Fitting a nanobody to a polymerase beta nucleotidyltransferase domain

Let's begin with a phenylalanine on one of the target's helices, around which side chains from several parts of our nanobody gather. The target is a polymerase beta nucleotidyltransferase domain-containing protein from unclassified Candidatus Stahlbacteria. Every structure and binding outcome here is computed, and none has been checked by experiment.

The target sequence: MKELDKIKREIIETSQSYKPREIWLFGSLLEDFDKARDIDIGISGVDKDFFRLAGRLIGVLKKYGKKVDVIPLDWLWEKEVFMKEVRKGIRLYG

The starting nanobody: QVQLQESGGGLVQAGGSLRLSCAASGSTFSFDMSGWYRQAPGKQREFVAISLKRLTVDAGSVKGRFTISRDNAKNTVYLQMNSLEPEDTAVYYCNVLLGDDVYWGQGTQVTVSA

Numbering simply runs along each chain. That phenylalanine is the target's Phe51, initially surrounded by the binder's Met33, Tyr37, Ile50, Asn95, Leu97 and Val102. The binder's CDR2 reaches toward the target's Asp40, Asp69, Trp75 and Trp77. Each variant builds on the current lead, the best design so far.

We first examine L52F with L55Q, and the result is a large predicted loss relative to the starting design. These CDR2 leucines rest against the target's Pro72 and Phe82, respectively. The variant cannot be placed reliably, so we can't tell whether added bulk or added polarity is responsible.

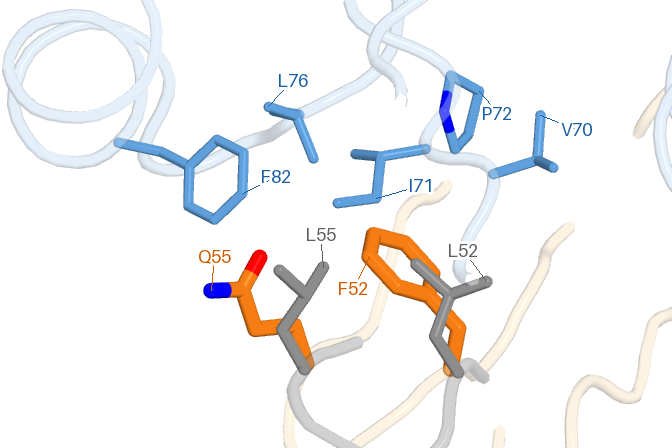
L52F and L55Q near the target's Pro72 and Phe82, with old side chains gray, new ones orange and target residues blue. Each close-up shows one of several predicted models, with close polar atoms joined by dashes; the text counts only contacts that most of the models share.

Next come G35L and G99L, giving a far looser predicted binder than the current lead. Gly35 in CDR1 grazes the target's Phe51, and Gly99 in CDR3 grazes its Ile58. Leucine might crowd either spot or restrict the backbone, but there is no trustworthy pose to consult.

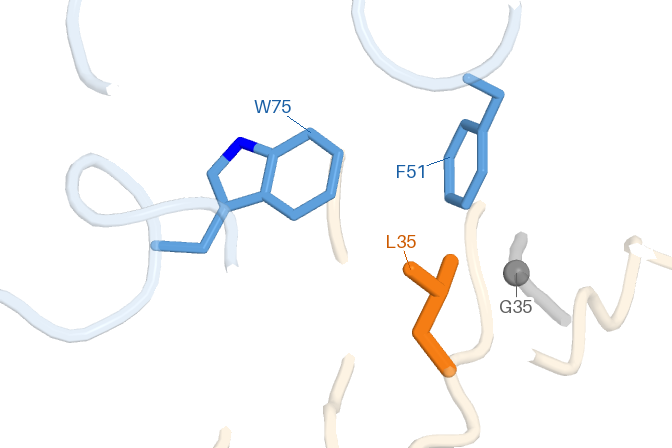
G35L beside the target's Phe51 and Trp75.

With L55I and V102I, the binder likely ranks below the current lead. Ile55 keeps the contact with the target's Phe82, while Ile102 in CDR3 touches its Arg52 as well as Phe51. These contacts don't explain the decline.

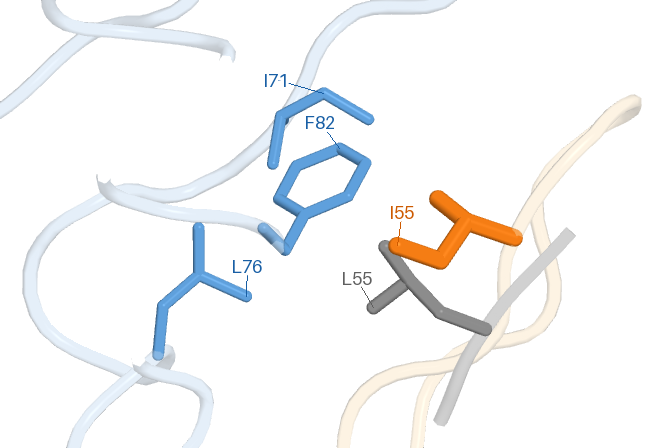
L55I near the target's Ile71, Leu76 and Phe82.

For D100E, the predicted effect on affinity is beneficial. In CDR3, Asp100 lay against the target's Gly55 and Gly59. Glu100 lies against Ile58 and Gly59 and forms a salt bridge with Lys62. The extra methylene presumably brings the charge within reach, and this variant becomes the current lead.

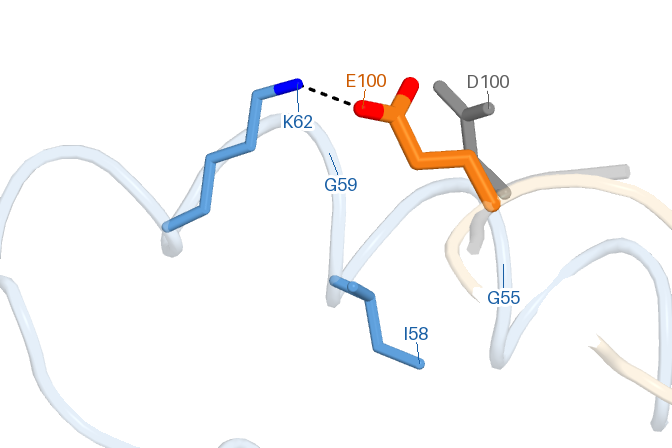
D100E with the target's Gly55, Ile58, Gly59 and Lys62.

Carrying L55F and L97T, the binder forms a much weaker predicted interaction than the current lead. Leu55 touched the target's Phe82, and Leu97 in CDR3 covered its Phe51, Ala54, Gly55 and Ile58. Small, polar threonine may cover that nonpolar patch poorly, though no dependable pose emerges.

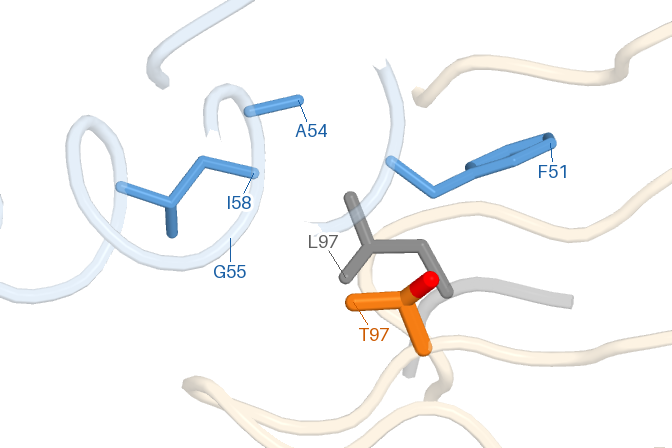
L97T near the target's Phe51, Ala54, Gly55 and Ile58.

The likely effect of M33I is that binding gets weaker. Met33 in CDR1 meets the target's Phe50 and Phe51, whereas isoleucine keeps only Phe51. The binder's Leu97 also loses Phe51, and its Phe47 loses a backbone hydrogen bond to the target's Asp47. Branching close to the backbone may fit badly here.

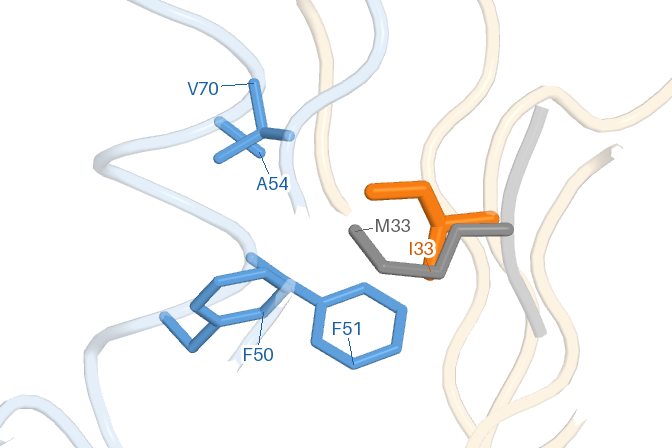
M33I among the target's Phe50, Phe51, Ala54 and Val70.

When we examine G99P with E100Q, the prediction is a large loss against the current lead. Proline constrains CDR3 where glycine skimmed the target's helix, and glutamine removes the charge that paired with its Lys62. Either could matter, and the pose is too uncertain to say.

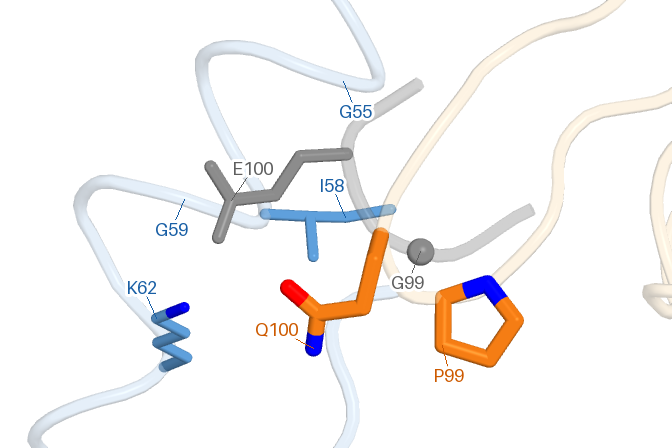
G99P and E100Q, laid onto the earlier design's pose, near the target's Ile58, Gly59 and Lys62.

Evaluating L52M with L97Q gives a far looser predicted binder. In the current lead, Leu52 touches the target's Ile71 and Leu97 covers the patch beside its Phe51. A polar amide seems ill suited to that patch, but the modelling settles on no convincing arrangement, and methionine may contribute.

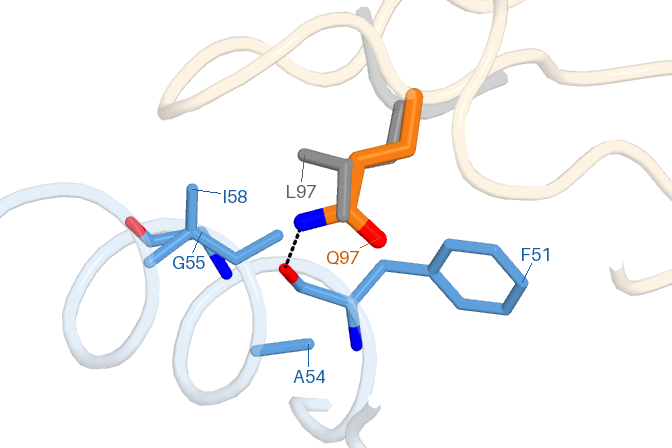
L97Q facing the target's Phe51, Ala54, Gly55 and Ile58.

With L55F and T56D, the binder likely ranks above the current lead. Where Leu55 met the target's Phe82, the broader phenylalanine also reaches Ile71, Leu76 and Lys79. Its CDR2 neighbor, position 56, only brushes Lys79 before and after. We carry both forward, and now suspect L97T in the earlier pairing with L55F.

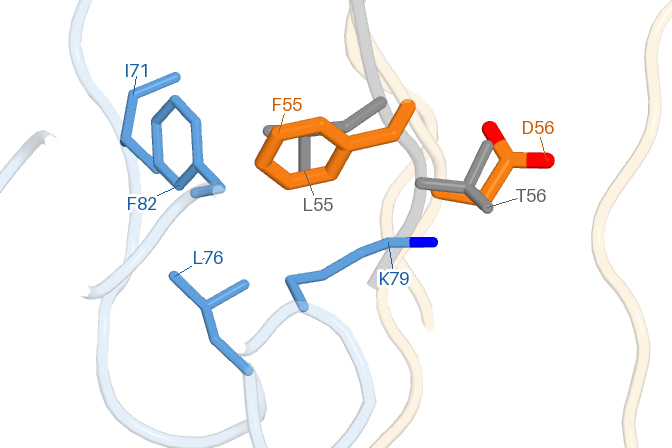
L55F and T56D by the target's Ile71, Leu76, Lys79 and Phe82.

For T28D, S34A, K53R and V102A together, the expected effect on affinity is favorable. In CDR1, position 28 still has no steady contact, and position 34 still grazes the target's Phe51. Arg53 in CDR2 now leans on the target's Lys67 despite their like charges, and Ala102 touches its Arg52 as well as Phe51. Other contacts shift too, so no single replacement earns the credit. All four enter the current lead.

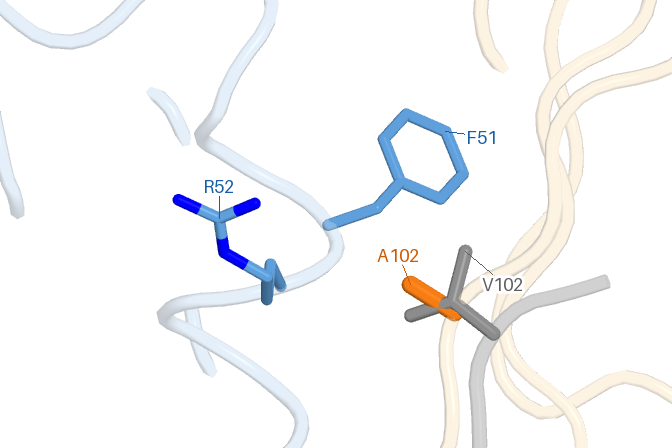
V102A beside the target's Phe51 and Arg52.

Carrying F55L and D58N, the binder forms a predicted interaction that roughly matches the current lead's. Leu55 keeps the target's Lys79 but gives up Leu76 and Phe82. Asn58 in CDR2 loses the backbone hydrogen bond to the target's Trp77, but also removes a negative charge near its Glu78. These effects may cancel, and we keep the current lead.

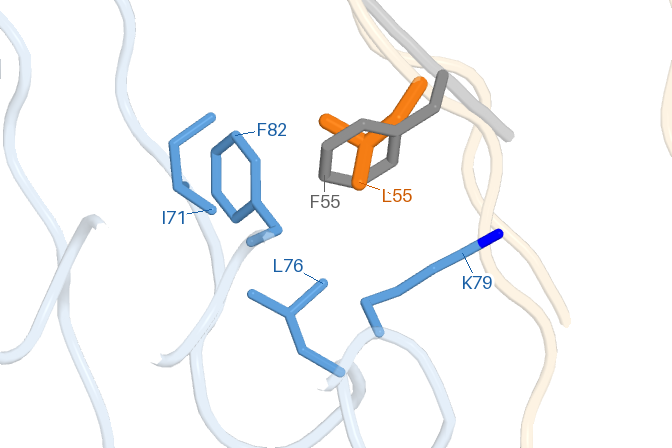
F55L near the target's Ile71, Leu76, Lys79 and Phe82.

The likely effect of N95G is that binding gets much weaker. Asn95 in CDR3 sits against the target's Phe51, which glycine hardly reaches. The binder's framework Tyr37 also loses Phe51, Lys48 and its hydrogen bond to the target's Asp47 backbone. Despite new contacts elsewhere, the asparagine appears to support this whole corner.

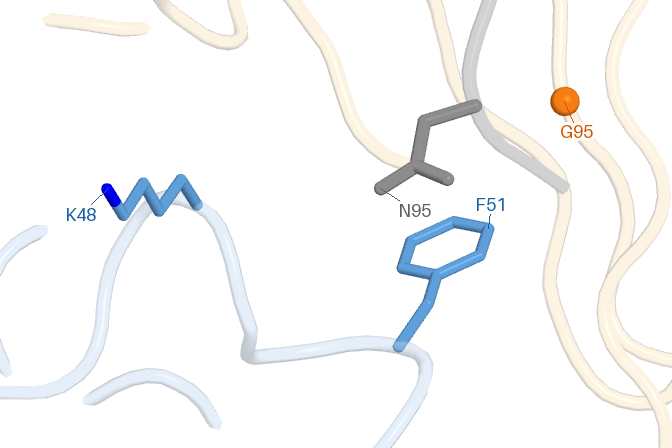
N95G with the target's Lys48 and Phe51.

We examine V57L with D58Y, and the result is a predicted gain over the current lead. In CDR2, Val57 touched the target's Lys79, while the longer leucine also spans Pro72, Trp75 and Leu76. Tyr58 keeps the backbone hydrogen bond to Trp77 without a like charge near Glu78. Fuller packing and less repulsion could both help, and both replacements stay.

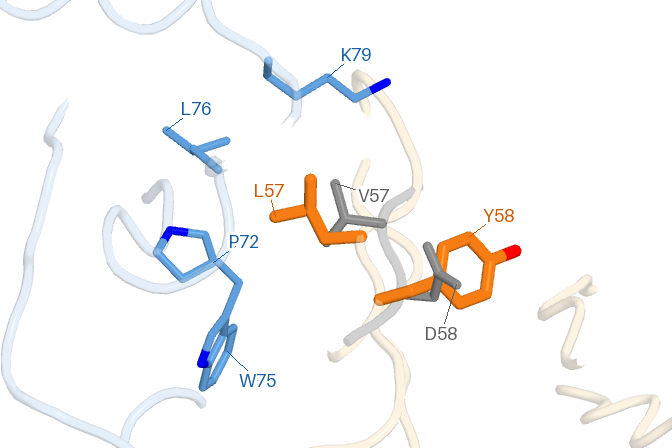
V57L and D58Y near the target's Pro72, Trp75, Leu76 and Lys79.

Evaluating M33I with G35F gives a far looser predicted binder than the current lead. Phe35 presses on the target's Phe51, which glycine only grazed, but Ile33 largely abandons methionine's contacts with Phe50, Phe51 and Ala54. The binder's Tyr37 loses the target's Asp47 and Lys48. The added ring may displace its neighbors, although M33I was already unfavorable alone.

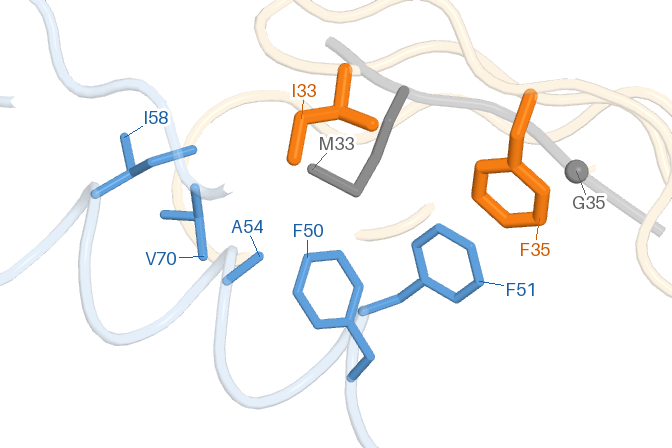
M33I and G35F around the target's Phe50, Phe51 and Ala54.

With M33L and R53H, the binder likely ranks alongside the current lead. Leu33 loses the target's Ala54 but, unlike isoleucine, holds both Phe50 and Phe51. His53 gives up the salt bridges that Arg53 by now makes with the target's Asp38 and Asp69, while easing the like-charge encounter with Lys67. That may be an even trade, and neither replacement is kept.

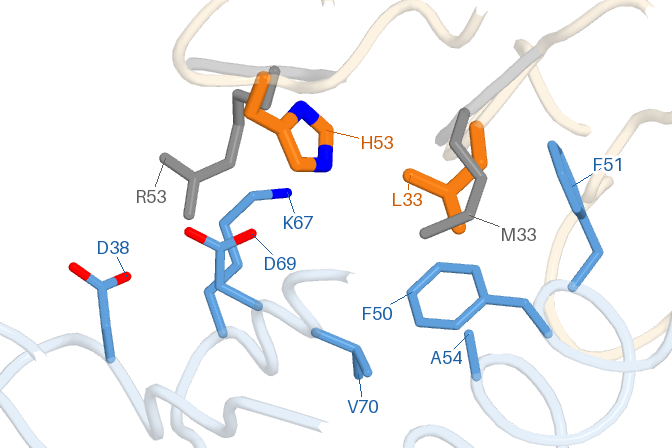
M33L and R53H with the target's Asp38, Phe50, Phe51, Lys67 and Asp69.

For D56S, essentially no effect on affinity is expected. Serine, like aspartate, scarcely touches the target's Lys79, so the charge seems dispensable. This points tentatively to Phe55 as the source of their earlier joint gain. Asp56 stays.

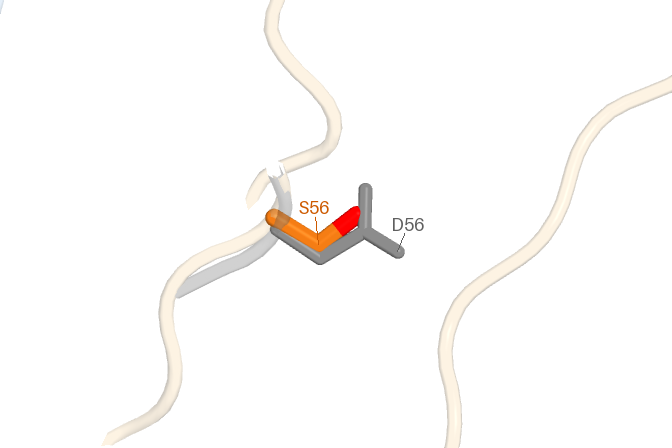
D56S, with no target residue close enough to be drawn.

Carrying R53N and L97V, the binder forms a far weaker predicted interaction than the current lead. Asn53 exchanges arginine's salt bridges for hydrogen bonds to the target's Asp69 and Val68 backbone. Val97 touches the target's Phe51 and Gly55, where leucine touched Ala54 and Gly55. The binder's Tyr37 again loses the target's Asp47 and Lys48, suggesting a shift that the new bonds cannot offset. Neither replacement is isolated.

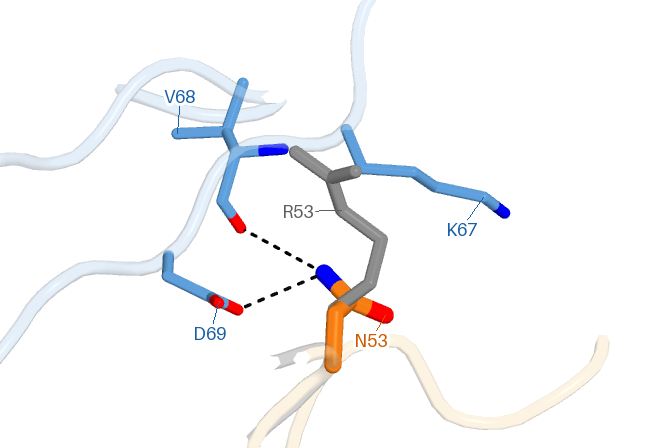
R53N by the target's Lys67, Val68 and Asp69, with the old binder laid onto the new pose.

The best design overall, then, carries T28D, S34A, K53R, L55F, T56D, V57L, D58Y, D100E and V102A. Its interface is confidently modelled, and it is predicted to bind far better than the start.

Its sequence: QVQLQESGGGLVQAGGSLRLSCAASGSDFSFDMAGWYRQAPGKQREFVAISLRRFDLYAGSVKGRFTISRDNAKNTVYLQMNSLEPEDTAVYYCNVLLGEDAYWGQGTQVTVSA

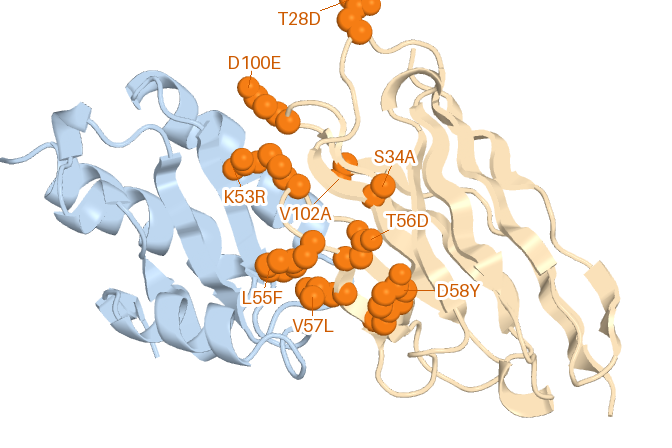
The final complex, target pale blue and binder pale orange, with side chains that differ from the start as orange spheres.

So what does this target want? The predictions favor a snug enclosure around its Phe51, including the binder's Tyr37, Ile50, Asn95 and methionine, or perhaps leucine, at 33. Leu97 covers the adjoining helix, and every variant replacing it has much weaker predicted binding, though always with a second replacement. In CDR2, the predictions favor generous nonpolar side chains, Phe55 and Leu57, against the target's surface from Pro72 to Phe82, with an uncharged residue at 58 that preserves the backbone bond to Trp77.

Around those patches, charges should reach their partners: the binder's Glu100 to the target's Lys62, Arg54 to its Asp40 and Asp69, and Lys63 to its Glu78. Positions 53 and 56 allow some latitude. The predictions argue against isoleucine at 33 and glycine at 95 and, less certainly, against bulk at 35 or replacing Leu52 or Gly99.